Mutating a minibinder against a Pleurotus phosphatase domain

A phenylalanine, set in a loop between an aspartate and a glutamine, marks the site examined here on the Swiss Army Knife protein DSP-PTPase phosphatase domain-containing protein from Pleurotus. The binder was an 81-residue minibinder. Nothing was measured in the laboratory, so all structures and binding effects are computational predictions.

Target sequence: MASGLPNSGKWPMGKKDTKLADDAAKVQWFRFMEVDKYVASGHKLYRSSAPNYKGKDEDQEMTASRAAFLKKIGIDCLISFNHVKYSAKEEGYLKANGITYLWLQVPDFQPSTEKQVDDAYRMYKKHKATLVHCGFGWGRTGTAICALQLFCEKGANPPEKLWGEVDGGDQVETKEQIAMLADLKKKLIAGKIKN

Starting binder: MKVFKFKVDLEDGMIADLTVKQKGDDASAKIIVRRGDKKSEVENKLYVNYKGQYLTRVYFMGKIVFFKIDLKKKEVLWNIQ

Predicted starting complex, target first:
Amino acid sequence: MASGLPNSGKWPMGKKDTKLADDAAKVQWFRFMEVDKYVASGHKLYRSSAPNYKGKDEDQEMTASRAAFLKKIGIDCLISFNHVKYSAKEEGYLKANGITYLWLQVPDFQPSTEKQVDDAYRMYKKHKATLVHCGFGWGRTGTAICALQLFCEKGANPPEKLWGEVDGGDQVETKEQIAMLADLKKKLIAGKIKN
Amino acid sequence: MKVFKFKVDLEDGMIADLTVKQKGDDASAKIIVRRGDKKSEVENKLYVNYKGQYLTRVYFMGKIVFFKIDLKKKEVLWNIQ
Repeated sequence: MASGLPNSGKWPMGKKDTKLADDAAKVQWFRFMEVDKYVASGHKLYRSSAPNYKGKDEDQEMTASRAAFLKKIGIDCLISFNHVKYSAKEEGYLKANGITYLWLQVPDFQPSTEKQVDDAYRMYKKHKATLVHCGFGWGRTGTAICALQLFCEKGANPPEKLWGEVDGGDQVETKEQIAMLADLKKKLIAGKIKN
Repeated sequence: MKVFKFKVDLEDGMIADLTVKQKGDDASAKIIVRRGDKKSEVENKLYVNYKGQYLTRVYFMGKIVFFKIDLKKKEVLWNIQ
């Protein structure tokens, strides 16, 4: 039936050639970027893959050098939506570098819950610079990033056209992830959430 | 059950063969990515994005090949990270 052309094509990914992305790649950390739109003043936000991601959530590996990389950037909070938790040894590397760790477990391609993103927002607002990641660094991460932006903007931003897999968008992937965000936005606009 | 087959010329001599099986709301794909004598073969459950496209990923030669499979358009979009 379908083969190569015309039934195929390369689609753009939400990535940006930056010094930050290049430096992160040197420690095998991918899709690492700052989120500078629709964030709270005084609270920087970053997003990425899990460190060492090679296609599976279980590839996640925190090391002393990777935790030091986060400290060098000024990140003092890491919120993971990965299906896999950091081990005690890995948490130790984060702690040694002054990085608070919050694990909000979400299976790949599934939505986070409103409680999870509320907890993420409260933690984000307690720190100077927060990294949010999952395994790959899109879907679950994008959902969390979009949720944080919605919290910061009381539901007014980002517009829904920027939630998905578009240039400049948050890279939310599944319709279930979109549905959770739509419900969150509705509640935030209606003033039904106490953040 | 519906079956769809795609052959996709990626980049740098890489080729992907995808066999998608769809039964109701569930879908899976057998995916083979090859370049010369190297290959990766997986069978993955597929998830639907907000545009109705199925999503999957395959690790191959140190990279992740991403697929969006639109069964209605009989189209496969890809990227490599």

Each variant carried one binder mutation and was compared with the baseline, the best design up to that point.

The first variant, N79S, shortened an asparagine on binder strand 8 that lay against target Lys10 and Met13 and hydrogen-bonded to the backbone of Trp11. With this mutation, the modelled complex stayed about as strong as before. Serine only grazed target Asn7, while binder Gln81 reached target Phe136. The asparagine's contacts seemed dispensable, and the starting design remained the baseline.

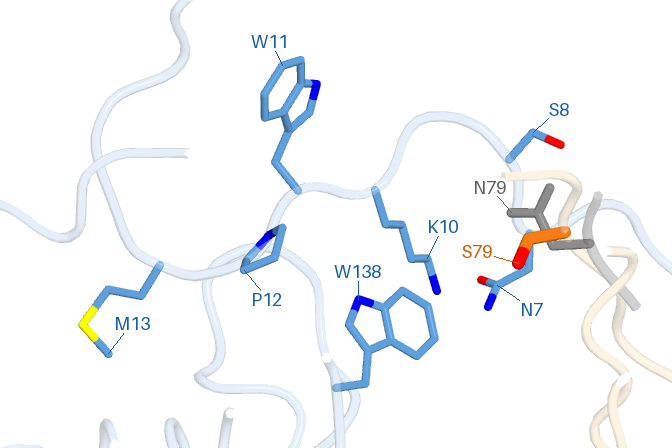
N79S near target Asn7, Lys10, Trp11 and Met13, with the old side chain gray, the new one orange and target residues blue. Here and below, any dashes link polar atoms that lie close in one sampled model; the text goes by what most predictions agree on, which may be fewer bonds.

I80Q replaced the neighboring isoleucine, which had no lasting contact with the target. The predicted binding call was no change. Glutamine made no contact either, which probably explains the indifference, although binder Asn79 and Gln81 each lost one.

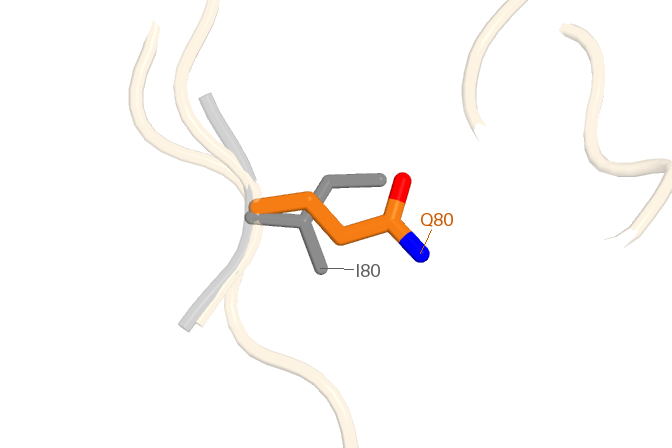
I80Q, with no target residue close enough to draw.

E75A trimmed a strand 8 glutamate that rested on target Asn7. Swapped into the baseline, it did not appreciably alter predicted binding. Alanine still touched Asn7, suggesting that the acid was unnecessary. Binder Val76 gained a backbone hydrogen bond to target Ser8 as binder Val8 left that residue.

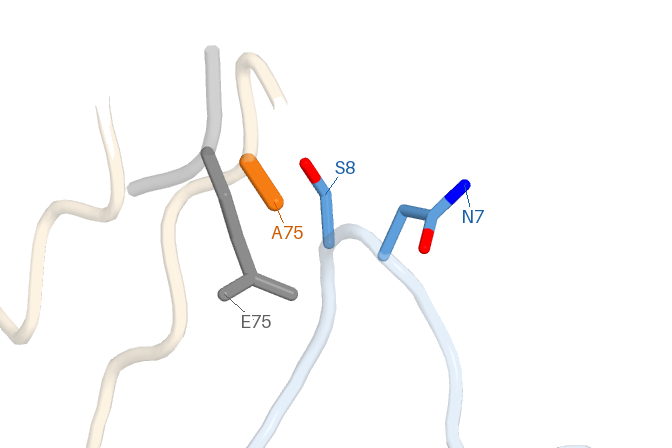
E75A beside target Asn7 and Ser8.

E75D kept the charge of the same glutamate beside target Asn7 but shortened its reach. The modelled complex held about as well as before. Aspartate also met Asn7, so length appeared to matter little here.

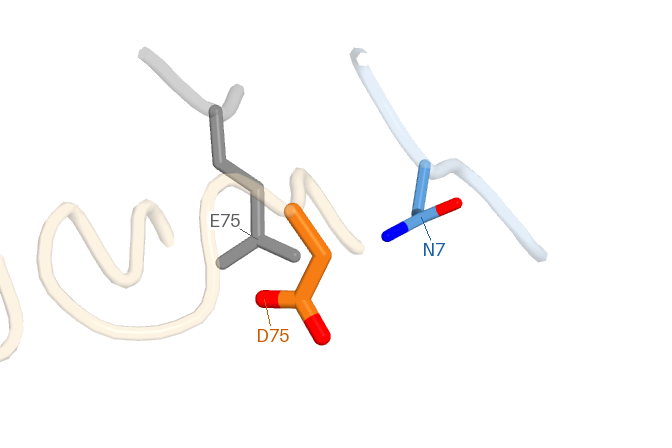
E75D beside target Asn7.

Q81E put an acid in place of the binder's terminal glutamine, which touched target Met13 and Arg31. The computed verdict was essentially no change. Glutamate formed a salt bridge with Arg31 and gave up Met13. A charge pair at a chain end may earn little, because water competes for both partners.

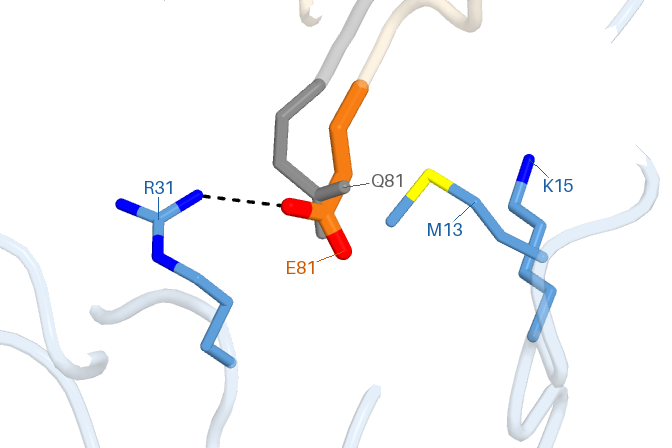
Q81E near target Met13, Lys15 and Arg31.

R57L replaced a strand 6 arginine that formed salt bridges with target Asp108 and Glu173 and lay against Phe109 and Phe136. Introduced into the baseline, it impaired predicted binding and was discarded. The variant could not be placed reliably on the target. Arginine can pair with acids while lying flat against aromatic rings, and the shorter, uncharged leucine presumably could not fill both roles.

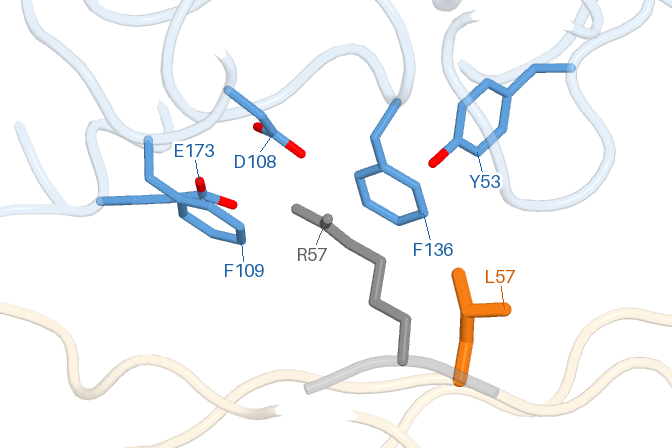
R57L among target Asp108, Phe109, Phe136 and Glu173.

I64H changed a strand 7 isoleucine nestled against target Tyr53, Lys54 and Phe136. The modelled complex kept roughly its former strength. Histidine lost Lys54 but retained both aromatic partners, which may have been enough.

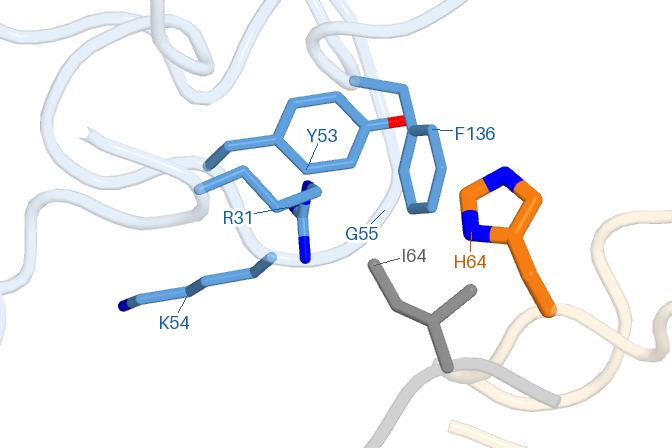
I64H near target Tyr53, Lys54 and Phe136.

Y50E replaced a tyrosine in a binder loop that touched target Gly164 and Ile178 and shared a backbone hydrogen bond with Glu173. The predicted binding call was a large gain, and this variant became the baseline. Glutamate gave up Gly164 and the Glu173 bond, settling against Lys175 and Ile178 in a target helix. Binder Val48 gained a backbone hydrogen bond with Lys175, and binder Gln81 moved from target Met13 to Phe136 and Trp138. Losing the bulky ring may have let the binder's backbone dock against the helix. The lysine's positive charge could also suit an acid, though no salt bridge appeared.

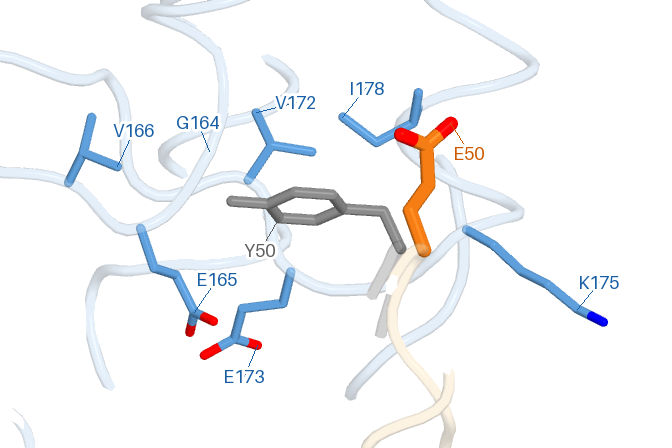
Y50E near target Gly164, Glu173, Lys175 and Ile178.

Y47I exchanged a strand 5 tyrosine that leaned on target Phe109. Placed in the new baseline, it severely impaired predicted binding and was dropped. No trustworthy bound arrangement emerged. Isoleucine is hydrophobic but short and branched, so the tyrosine's reach or flat ring probably mattered against Phe109.

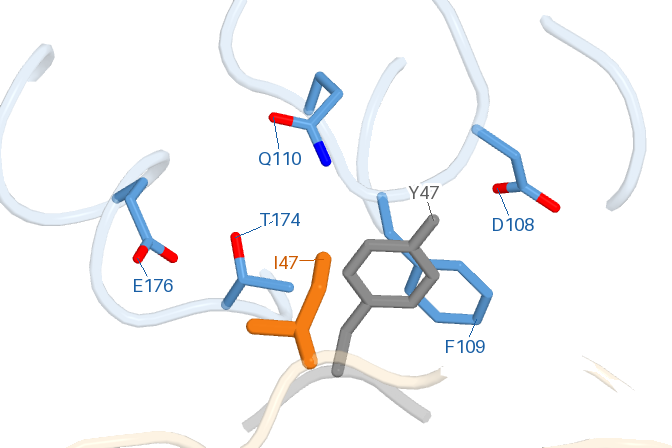
Y47I laid onto the earlier design's pose, near target Asp108, Phe109 and Gln110.

Y54F removed the hydroxyl from a strand 6 tyrosine with no steady partner on the target. The modelled complex remained about as strong. Phenylalanine likewise stayed out of the interface, and the loss of a backbone hydrogen bond between binder Lys74 and target Asn7 carried no evident cost.

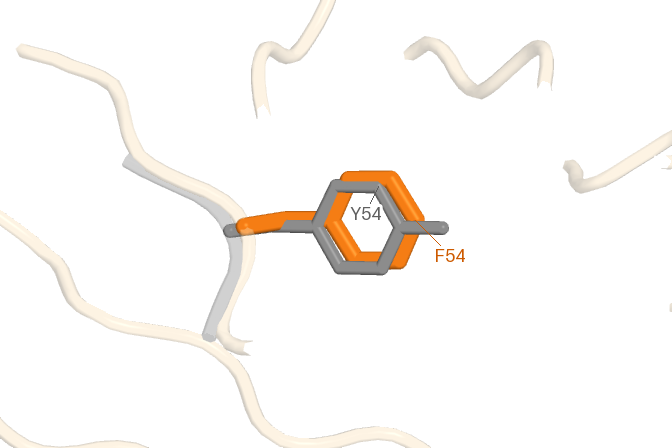
Y54F, with no target residue near enough to show.

K68Y replaced a strand 7 lysine that, in this baseline, touched target Trp11 and formed a salt bridge with Glu165. The computed verdict was a large gain, and the mutation joined Y50E in the baseline. Tyrosine only brushed target Trp138 and Val166, and the binder shifted position. Binder Val8, Glu11 and Phe66 lost their respective contacts with target Ser8, Lys10 and Trp11. These contacts do not explain the gain, although release from the target's N-terminal stretch may have allowed a better overall fit.

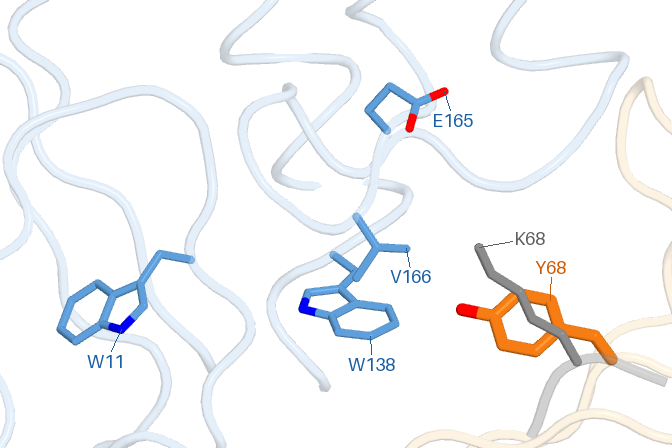
K68Y near target Trp11, Trp138, Glu165 and Val166.

N79D added a negative charge to binder Asn79, which by then only skimmed target Lys10, Trp138 and Val166. Swapped into the baseline, it weakened predicted binding and was not kept. Aspartate formed a salt bridge with Lys10, but binder Phe66 lost contact with target Glu173. Since neutral serine had been tolerated in the starting design, the charge may have been at fault, perhaps drawing the binder away from a better fit.

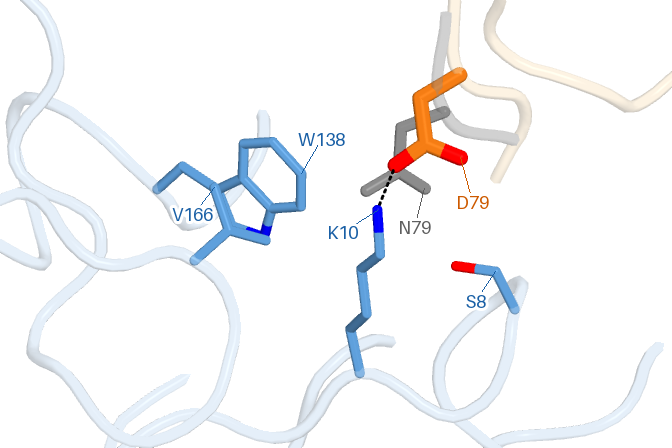
N79D near target Lys10, Trp138 and Val166.

F66Y added a hydroxyl to a strand 7 phenylalanine lying against target Phe136, Trp138 and Glu173. Owing to this mutation, the modelled complex strengthened, and the variant became the baseline. The pose shifted, with tyrosine keeping all three partners and adding a hydrogen bond to Glu173. It probably suited this spot by offering a ring to the aromatic residues and a hydrogen-bond donor to the acid.

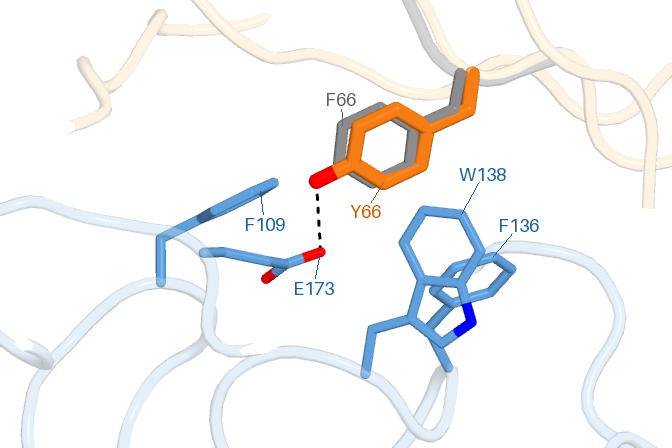
F66Y among target Phe109, Phe136, Trp138 and Glu173.

L55Q made a strand 6 leucine polar where it pressed against target Phe109 and Glu173. The predicted binding call was a large loss, and the leucine stayed. The variant had no dependable pose. An amide is costly to strip of water and probably made a poor cover for the Phe109 ring.

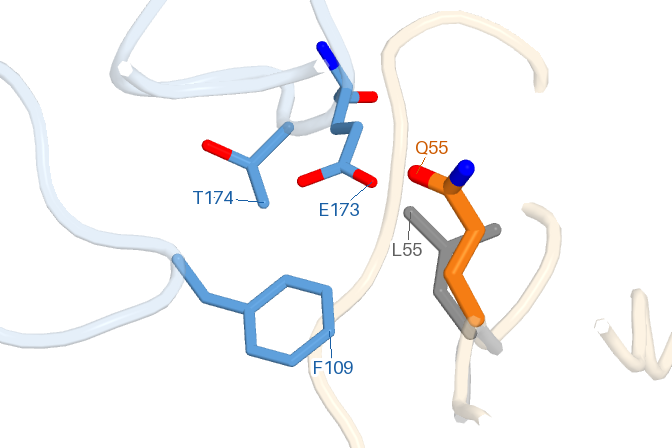
L55Q laid onto the earlier design's pose, near target Phe109, Glu173 and Thr174.

E75T returned to binder Glu75, which no longer had a steady target contact. Introduced into the baseline, it left predicted binding about the same. Threonine touched target Asn7 and the pose moved, but, as with alanine and aspartate, this contact seemed to count for little.

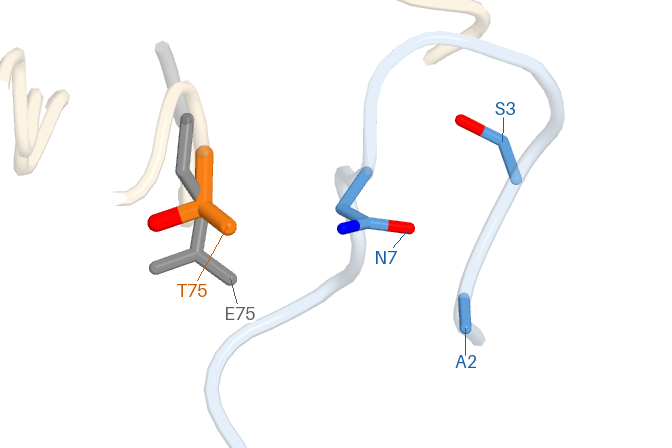
E75T near target Ala2, Ser3 and Asn7.

Y59W enlarged a strand 6 tyrosine that rested on target Lys54. The modelled complex stayed about as strong, so the baseline stood. Tryptophan met the same lysine and found no new partner, suggesting that its extra surface went unused.

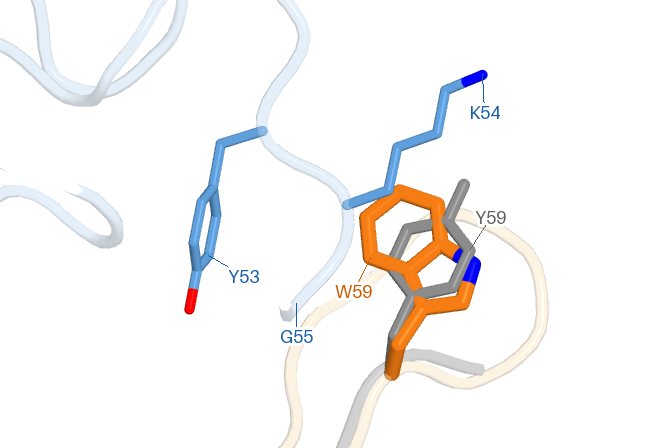
Y59W near target Tyr53, Lys54 and Gly55.

The best design carried Y50E, K68Y and F66Y. It was predicted to bind far better than the starting design, with a confidently modelled interface.

Final binder: MKVFKFKVDLEDGMIADLTVKQKGDDASAKIIVRRGDKKSEVENKLYVNEKGQYLTRVYFMGKIVYFYIDLKKKEVLWNIQ

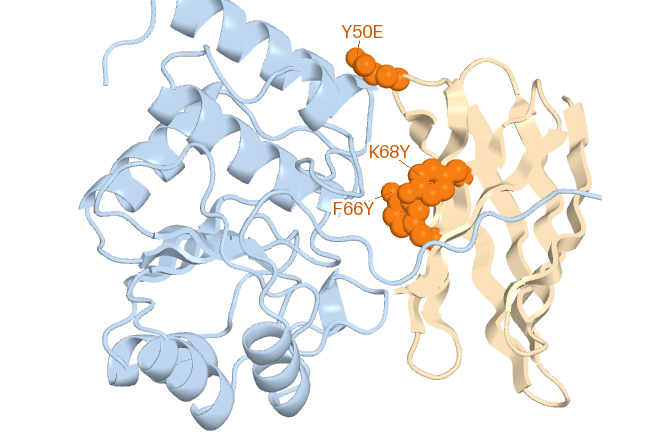
The whole final complex, with the target pale blue, the binder pale orange and the side chains that differ from the start as orange spheres.

The predictions favor a binder that covers target Phe109 with an aromatic side chain at position 47 and a hydrophobic leucine at 55, while arginine at 57 bridges target Asp108 and Glu173. They favor tyrosine at 66, lying against target Phe136 and Trp138 and hydrogen-bonding to Glu173. Glutamate at 50 suits target Lys175 and Ile178, with binder Val48 making a backbone hydrogen bond to that lysine. Tyrosine is preferred over lysine at 68, for uncertain reasons.

Binder positions 54, 59, 64, 75, 80 and 81 tolerated the substitutions tried. The predictions argue against losing the ring at 47, making 55 polar, removing the arginine at 57 or placing aspartate at 79. They also discourage adding salt bridges for their own sake, since new pairs with target Arg31 and Lys10 brought no computed benefit.